# Side-chain requirements of a nanobody designed against a DUF1541 protein

A loop threonine, set just ahead of a strand bearing two isoleucines, is the landmark of the site considered here on the DUF1541 domain-containing protein of *Piscibacillus halophilus*. Other loops bring several methionines and a lysine to the same surface. The binder is a 112-residue nanobody, and each mutant is made from the best design so far, called the current lead. All structures and changes in binding are computed predictions, not laboratory measurements.

Target sequence: MPTYPVGSNAISQADHMGGMMENVEVTIVAAYETTAYATTYTSTNTGITIEEHKWIVQEEFLDVGEGKLEKGTKVHTNAEDMKGMKDTIHNIDFSLSTTVYMVNFNLPNGRKVTNHKWVVEEELESLE

Starting nanobody: EVQLVESGGGLVQAGGSLRLSCVASGITIEPFIIAWYRQPPGNERDWVATIYDDKIAYADSVKGRFTVSRDNAKNTLYLQMNSLEPEDTATYYCWDYFMDIWGQGTLVTVSS

This is the structural model for those sequences.
């Protein structure tokens, strides 16, 4: 059983999306045990190099096998977790073997975000 | 309510200059990733320039002619457009990467 079951709520302290996920209530949609990576890549729709982007999971990299990727490894992804990520090369910064969560939450303007990938267990807190 | 509002468009002769503004309300512009896009008449929206923290990127077609800057006190992003060409004619939009919101656009027309 994951620490935060599917359908439950938790508080995110993730620093993702320019801080918009800090102290935000999220609903758990899915949970997986895997290796999550922070990576550096250049976004195709902004031209900006994003450093230590959190998180891309092992299963989202192309042709990497089963082994943990070392810092400095360059890997391809077709993942679209964020706009401008598809077909980019990522440089591995560091990793965390943990439970990752897909979550739903609301942005400050009230717009709903559904199926956001990924928040790691270490970034969530219980409501109680 | 979060909004982006562009202004400063207008008619200008080739070789001229314009400065566009993008004013954000309901959210601070720093530390967000904000980009300028443009849509020429009858064409798709093209990326122009992006600012994130103190990183700035430009499309090749505008390098050396356009400059992005920001004024955090006014929550405003600027696009200084110099040496304008008829090919720069477009509606210019600002876009917030994280919020995925667009401004309403400001029309720039560059005449011969």
């Amino acid at each position: 059983m994951p620490t935060y079951p599917v359908g439950s709520n938790a508080i995110s302290q993730a620093d993702h999306m320019g801080g918009m996920m800090e102290n935000v209530e999220v609903t758990i949609v899915a949970a997986y045990e895997t290796t999550a990576y922070a990576t550096t890549y250049t976004s195709t729709n902004t031209g900006i190099t994003i450093e230590e982007h959190k998180w891309i999971v092992q299963e989202e990299f192309l042709d990497v096998g089963e082994g943990k990727l070392e810092k400095g490894t360059k890997v391809h992804t077709n993942a679209e977790d964020m706009k401008g990520m598809k077909d980019t090369i990522h440089n591995i910064d560091f990793s965390l073997s943990t439970t990752v969560y897909m979550v739903n939450f609301n942005l400050p303007n009230g717009r709903k975000v559904t199926n956001h990938k990924w928040v790691v267990e270490e970034e969530l807190e219980s409501l109680e | 309510e979060v909004q982006l509002v562009e202004s400063g468009g207008g008619l200008v002769q080739a070789g001229g200059s314009l400065r566009l503004s993008c004013v954000a309300s309901g959210i601070t512009i720093e530390p967000f990733i904000i980009a300028w896009y443009r849509q020429p008449p009858g064409n798709e929206r093209d990326w122009v320039a992006t600012i994130y923290d103190d990183k700035i990127a430009y499309a090749d077609s505008v390098k050396g002619r356009f400059t992005v800057s920001r004024d955090n006190a006014k929550n405003t992003l600027y696009l200084q457009m110099n040496s304008l060409e008829p090919e720069d004619t477009a509606t210019y939009y600002c876009w917030d990467y994280f919020m995925d919101i667009w401004g309403q656009g400001t029309l720039v027309t560059v005449s011969s």

Residues are numbered sequentially along each chain, not by an antibody scheme, and all mutations are in the nanobody.

(1) The first mutant has serine in place of Phe32, in CDR1. The starting design has no reliable placement on the target, so the contacts of the phenylalanine are unknown. The prediction: a better binder, which becomes the current lead. Ser32 makes no consistent contact with the target, so the gain may come from removing a bulky ring that hindered docking or altered the shape of the loop.

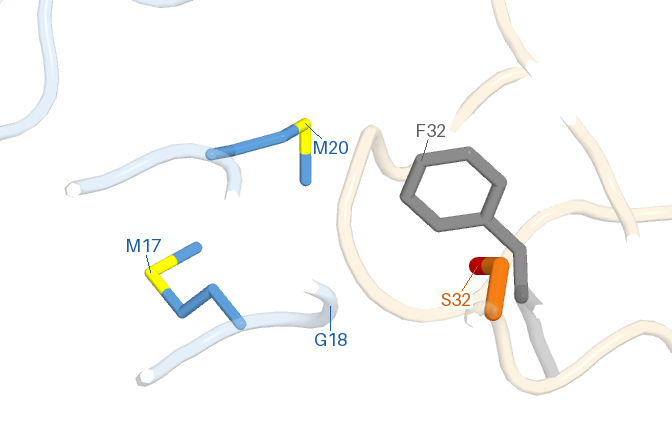
Serine (orange) in place of Phe32 (gray), with the target's Met17, Gly18 and Met20 in blue. Throughout, dashed lines are the polar contacts of just the one model drawn; a bond that most other predictions lack is treated as absent in the text.

(2) In CDR2, Lys55 lies against the target's Ile48 and Glu51 and forms a salt bridge with the latter. Relative to the current lead, tryptophan in place of Lys55 greatly weakens the predicted association, and it is discarded. No credible complex emerges. A rigid, neutral indole is probably a poor substitute for a slender, flexible chain with a charged tip.

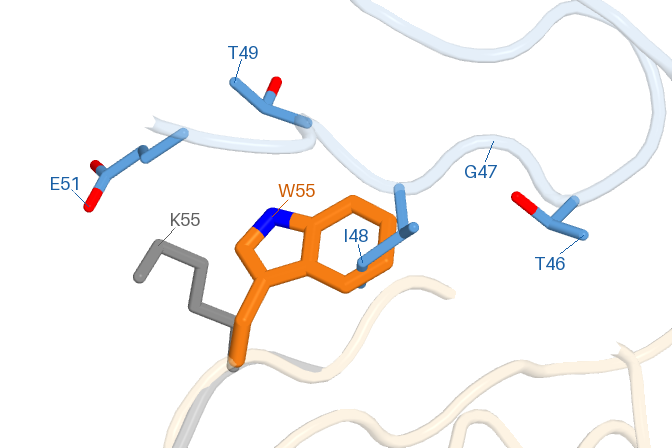
Tryptophan in place of Lys55, overlaid on the earlier pose, with the target's Thr46 to Thr49 and Glu51.

(3) Ile33, in CDR1, rests on the target's Thr46. Glutamate in place of Ile33 sharply decreases the expected affinity, and the lead stands. The mutant cannot be placed with confidence, plausibly because a carboxylate must shed water to occupy this position and finds no positive partner there.

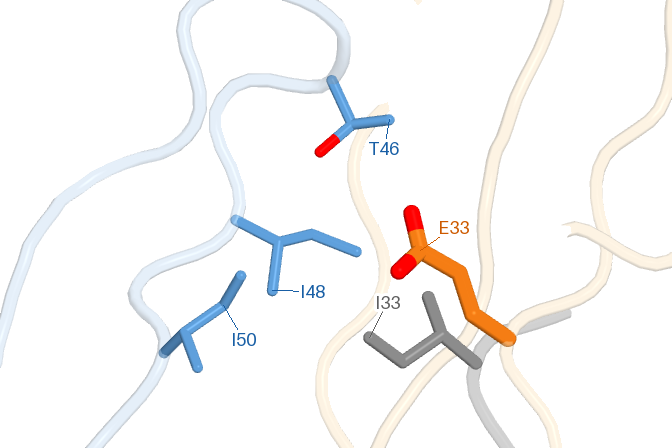
Glutamate in place of Ile33, with the target's Thr46, Ile48 and Ile50.

(4) This mutant carries threonine in place of Lys55, the residue that meets the target's Ile48 and pairs with its Glu51. The computed result: a far worse binder, which is not kept. Its docking is uncertain, and threonine, short and branched, probably lacks the reach of lysine along the target strand, as well as its charge.

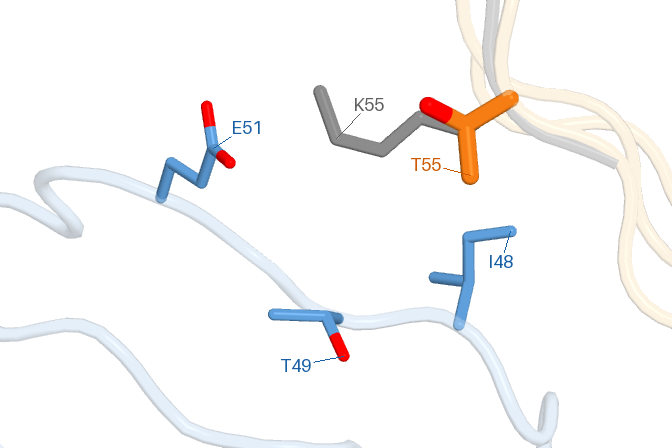
Threonine in place of Lys55, overlaid on the earlier pose, with the target's Ile48, Thr49 and Glu51.

(5) Tyr52, in CDR2, leans on the target's Ile48. Compared with the current lead, leucine in place of Tyr52 weakens the modelled association severely, so tyrosine stays. No well-defined binding mode remains. Hydrophobic character alone seems insufficient, and the broad face of a ring may cover the isoleucine better than a branched chain does.

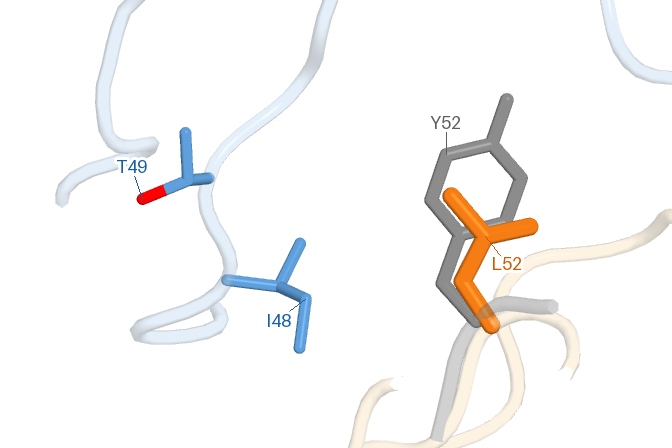
Leucine in place of Tyr52, superposed on the earlier pose, with the target's Ile48 and Thr49.

(6) Ile56, also in CDR2, only grazes the target's Ile48. Leucine in place of Ile56 increases the predicted affinity and is carried forward. Leucine makes the same glancing contact, so the interface does not explain the gain. Moving the branch point away from the backbone may let this part of CDR2 settle more easily.

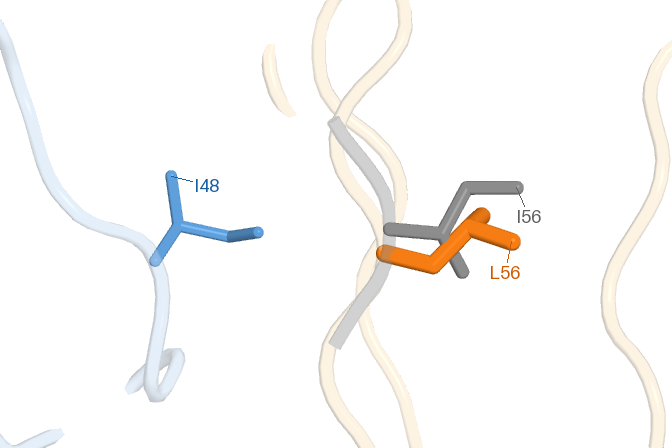
Leucine in place of Ile56, with the target's Ile48.

(7) The next mutation puts lysine in place of Thr50, a CDR2 residue that sits against the target's Thr46 and Ile48 and hydrogen-bonds to the backbone of Thr46. The prediction: a much poorer binder, leaving the lead unchanged. No dependable complex is obtained, probably because a long, charged side chain crowds a snug position and cannot reproduce the short hydrogen bond.

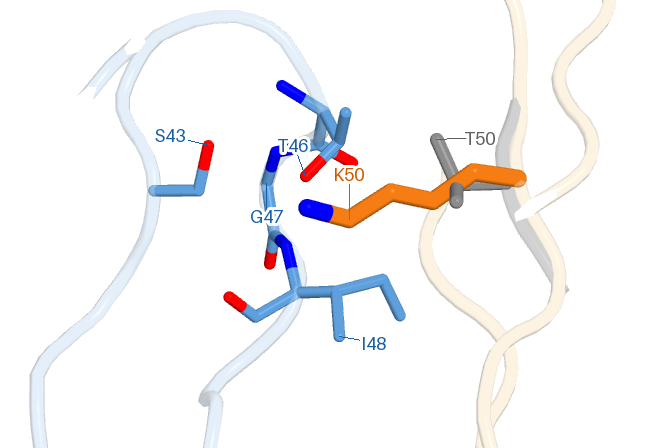
Lysine in place of Thr50, overlaid on the earlier pose, with the target's Ser43, Thr46, Gly47 and Ile48.

(8) In CDR3, Phe98 nestles among the target's Met17, Gly18, Met20 and Met82. Relative to the current lead, tyrosine in place of Phe98 does not appreciably alter the computed association, and the lead keeps phenylalanine. Tyrosine touches the same residues. The ring presumably supplies the useful contact with the pliable methionines, while the hydroxyl is simply tolerated.

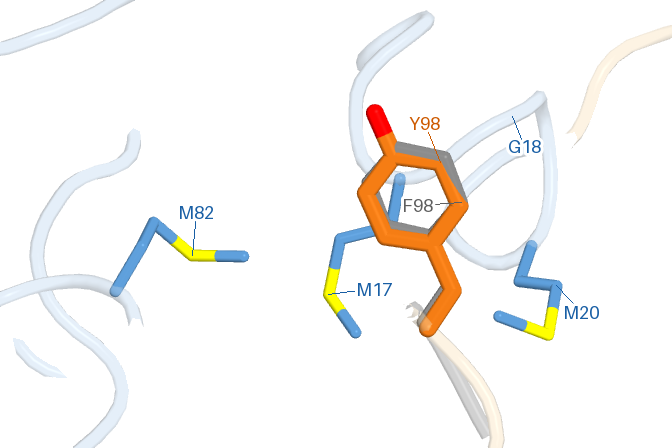
Tyrosine in place of Phe98, with the target's Met17, Gly18, Met20 and Met82.

(9) In the current lead, Ile33 contacts the target's Thr46 and Ile50. Methionine in place of Ile33 raises the expected affinity, and this mutant becomes the lead. Met33 lies on the target's Thr46 and Ile48; elsewhere, the binder's Tyr52 gains contact with the target's Ile50, and the binder's Trp95 parts from Thr46. A flexible, nonpolar chain may fit this uncharged surface better than isoleucine, without the cost of burying a glutamate.

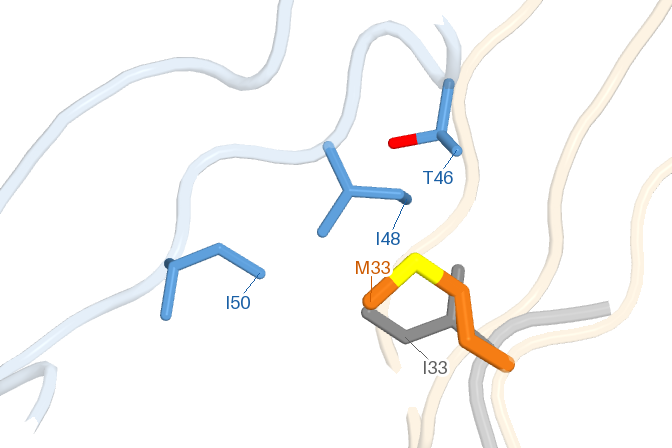
Methionine in place of Ile33, with the target's Thr46, Ile48 and Ile50.

(10) This mutant has alanine in place of Thr50, which touches the target's Thr46 and Ile48 and bonds to the backbone of the former. The modelled outcome: a worse binder, which is set aside. Alanine still touches both residues but cannot form the hydrogen bond, the likely cause of the decline. Nearby, the binder's Met33 gains the target's Ile50 as Tyr52 loses it, and the binder's Tyr97 leaves the target's Thr46.

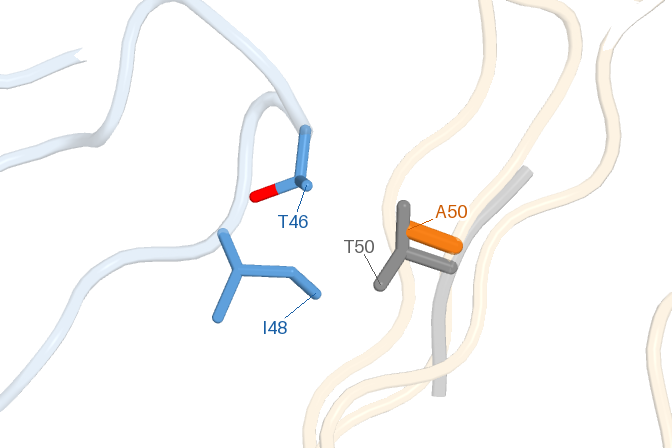
Alanine in place of Thr50, with the target's Thr46 and Ile48.

(11) Met99, in CDR3, spans the target's Met20, Leu107, Pro108 and Asn109, and its backbone hydrogen-bonds to the target's Arg111. Against the current lead, serine in place of Met99 weakens the predicted association and is dropped. Serine retains only the backbone bond and the contact with Met20, which suggests that a long nonpolar chain is needed to cover this patch. Elsewhere, the binder's Met33 picks up the target's Ile50, and the binder's Ala57 loses the target's Ile48.

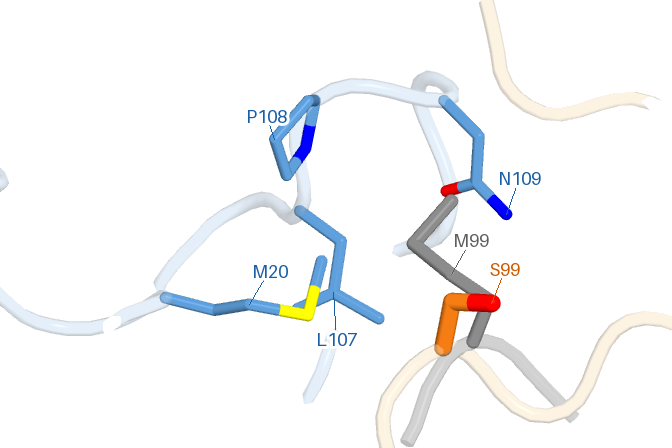
Serine in place of Met99, with the target's Met20, Leu107, Pro108 and Asn109.

(12) Tyr97, in CDR3, fits against the target's Thr46, Met82 and Lys83 and hydrogen-bonds to the backbone of Lys83. Serine in place of Tyr97 greatly decreases the computed affinity, and the lead is retained. Serine makes no lasting contact with the target, and the target's Ile50 passes from the binder's Tyr52 to Met33. A hydroxyl is apparently of little use without the ring that carries it across the gap and fills the space between two target loops.

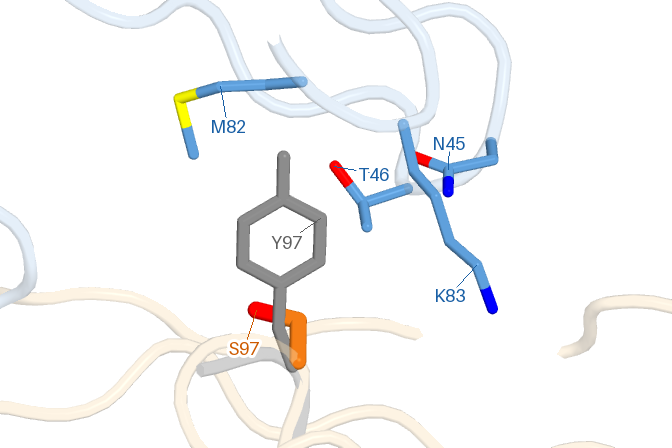
Serine in place of Tyr97, with the target's Asn45, Thr46, Met82 and Lys83.

(13) Here glycine stands in place of Thr50, the hydrogen-bond partner of the target's Thr46 and a neighbour of its Ile48. The prediction: a far worse binder, which is not adopted. Unlike the alanine mutant, it has no convincing placement. Glycine probably gives up the packing that alanine preserves, in addition to the hydrogen bond, and may also loosen the backbone.

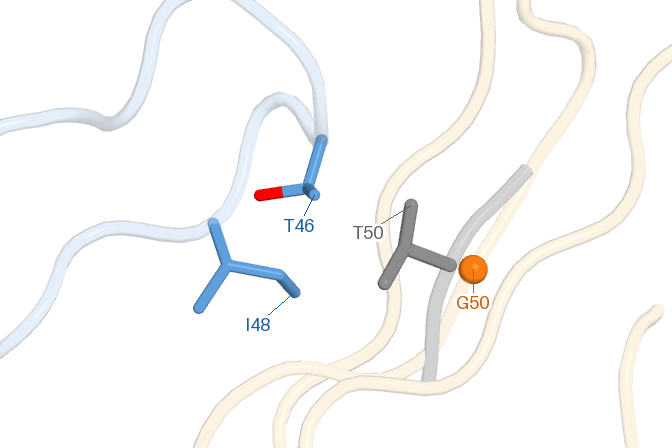
Glycine in place of Thr50, superposed on the earlier pose, with the target's Thr46 and Ile48.

(14) Lys55 now hydrogen-bonds to the backbone of the target's Thr49, besides touching Ile48 and forming its salt bridge with Glu51. Relative to the current lead, asparagine in place of Lys55 greatly weakens the expected association, so lysine remains. The complex is poorly defined. Although asparagine can donate hydrogen bonds, it is neutral and probably too short to lie along the isoleucine and reach the backbone beyond.

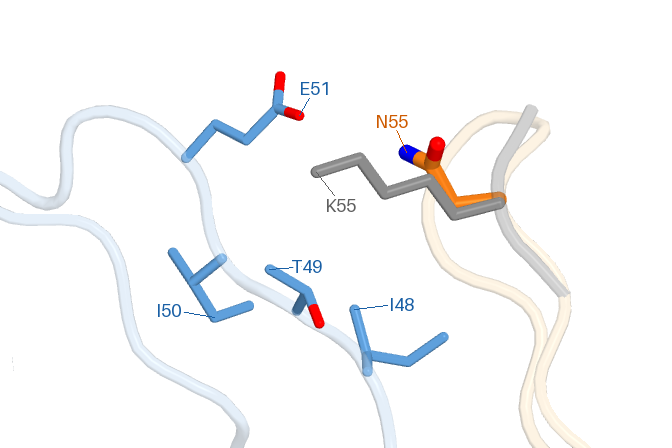
Asparagine in place of Lys55, overlaid on the earlier pose, with the target's Ile48 to Glu51.

(15) Tyr97 uses its ring to contact the target's Thr46, Met82 and Lys83, and its hydroxyl to bond to the Lys83 backbone. Phenylalanine in place of Tyr97 lowers the predicted affinity and is not kept. The ring contacts survive and only the hydrogen bond disappears, which points to a real contribution from the hydroxyl. The penalty is smaller than with serine, implying that the ring contributes as well.

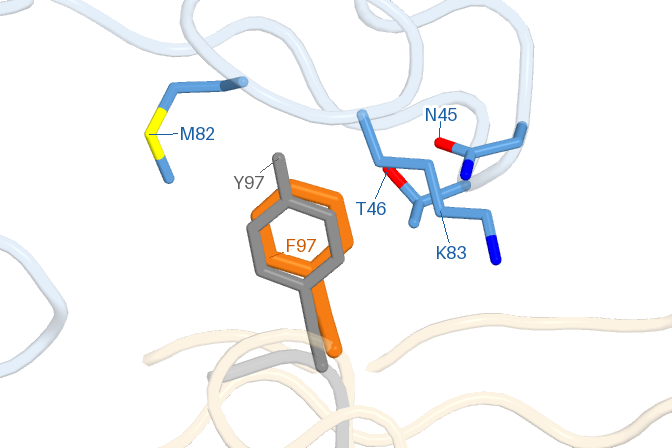
Phenylalanine in place of Tyr97, with the target's Asn45, Thr46, Met82 and Lys83.

(16) This mutant has proline in place of Phe98, which in the current lead touches the target's Met17 and Gly18. The computed result: a much worse binder, and the lead stands. No trustworthy arrangement of the two proteins is found. Proline both removes the aromatic ring and constrains the CDR3 backbone, and either effect could be responsible.

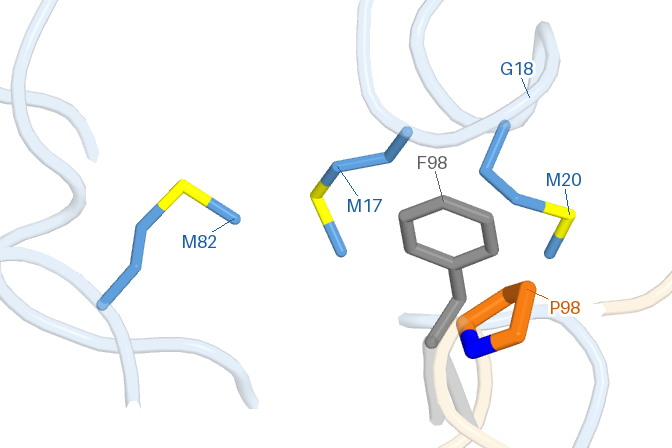
Proline in place of Phe98, with the target's Met17, Gly18, Met20 and Met82.

(17) Threonine in place of Lys55 is now examined alongside Met33 and Leu56, in a lead whose lysine engages the target's Ile48, Thr49 and Glu51. Relative to that lead, the mutation severely weakens the modelled association and is rejected. The docking is again unresolved, so the intervening mutations do not appear to compensate for a short, neutral side chain here.

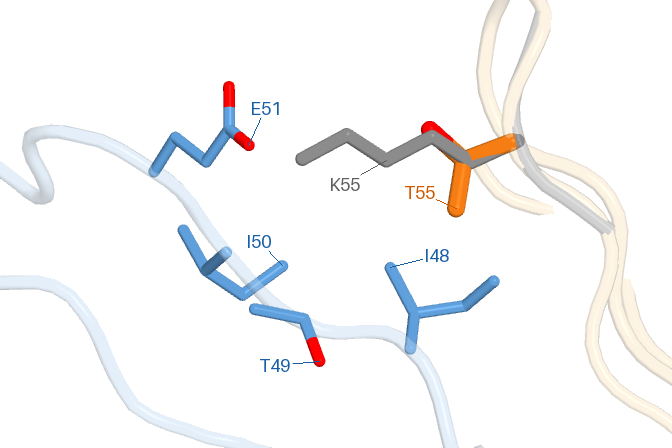
Threonine in place of Lys55, superposed on the earlier pose, with the target's Ile48 to Glu51.

(18) This mutant combines glycine in place of Asp53, in CDR2, with tyrosine in place of Phe98. The aspartate has no consistent contact, while the phenylalanine touches the target's Met17 and Gly18. Together the mutations increase the predicted affinity, and both are kept. Gly53 likewise makes no stable contact, whereas Tyr98 covers the target's Met17, Gly18, Met20 and Met82, and the binder's Trp95 gains the target's Asn45. The binder's Tyr52 loses the target's Ile50, and Lys55 loses both its packing and its salt bridge with the target's Glu51, so that charge pair alone is unlikely to explain the preference for lysine. Glycine may ease the CDR2 turn, but neither mutation can be credited separately: tyrosine alone is neutral in an earlier lead, and glycine is never tested alone.

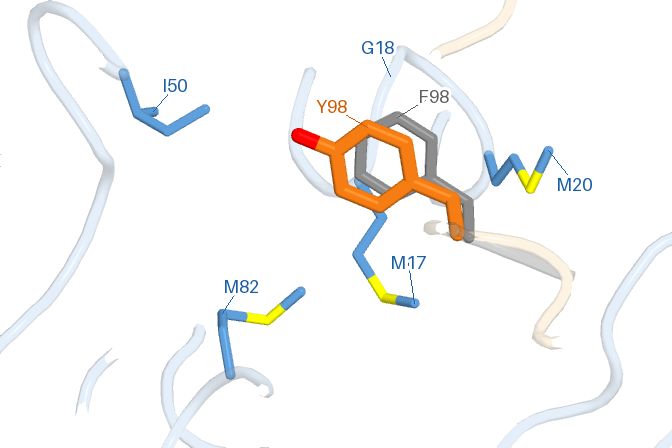
Tyrosine in place of Phe98, with the target's Met17, Gly18, Met20, Ile50 and Met82.

Mutant 18 is the best design overall, carrying Ser32, Met33, Gly53, Leu56 and Tyr98. It is predicted to bind far better than the starting nanobody, and its interface is modelled with confidence.

Final nanobody: EVQLVESGGGLVQAGGSLRLSCVASGITIEPSMIAWYRQPPGNERDWVATIYGDKLAYADSVKGRFTVSRDNAKNTLYLQMNSLEPEDTATYYCWDYYMDIWGQGTLVTVSS

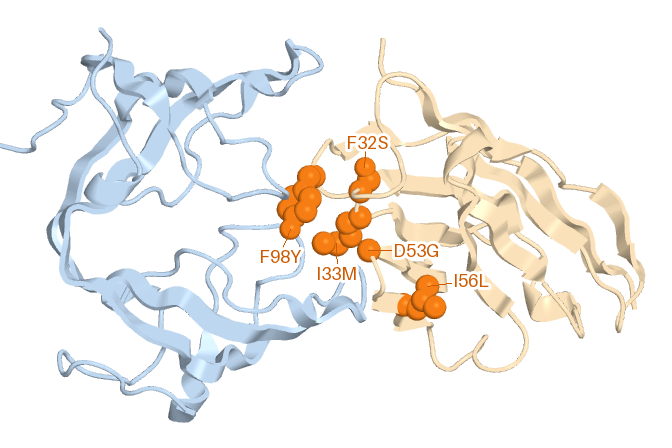
The final complex, with the target in pale blue, the nanobody in pale orange and the side chains that differ from the start as orange spheres.

The predictions favor a binder that holds two neighbouring surfaces. The first is the target's stretch from Asn45 to Thr49, centred on Thr46 and Ile48. Here the binder does best with a small hydrogen-bonding threonine at 50, an aromatic tyrosine at 52, a long, flexible lysine at 55 and a nonpolar residue at 33, preferably methionine. Its framework residues Tyr37 and Trp47 add hydrogen bonds to the target backbone, although neither is tested by mutation.

The second surface, formed by the target's methionines, Lys83 and Leu107 to Asn109, is met mainly by CDR3. The predictions favor tyrosine at 97 for both ring and hydroxyl, an aromatic ring at 98 and a long hydrophobic chain at 99. The binder's Asp100, also untested, forms salt bridges with the target's Lys83 and Arg111. At the margins of the interface, serine at 32 and leucine at 56 are preferred despite little or no contact. The changes to avoid, on this computed evidence, are a negative charge at 33, a long charged residue or loss of the hydroxyl at 50, short or bulky neutral replacements at 55, truncation at 99, and removal of the rings at 52, 97 and 98.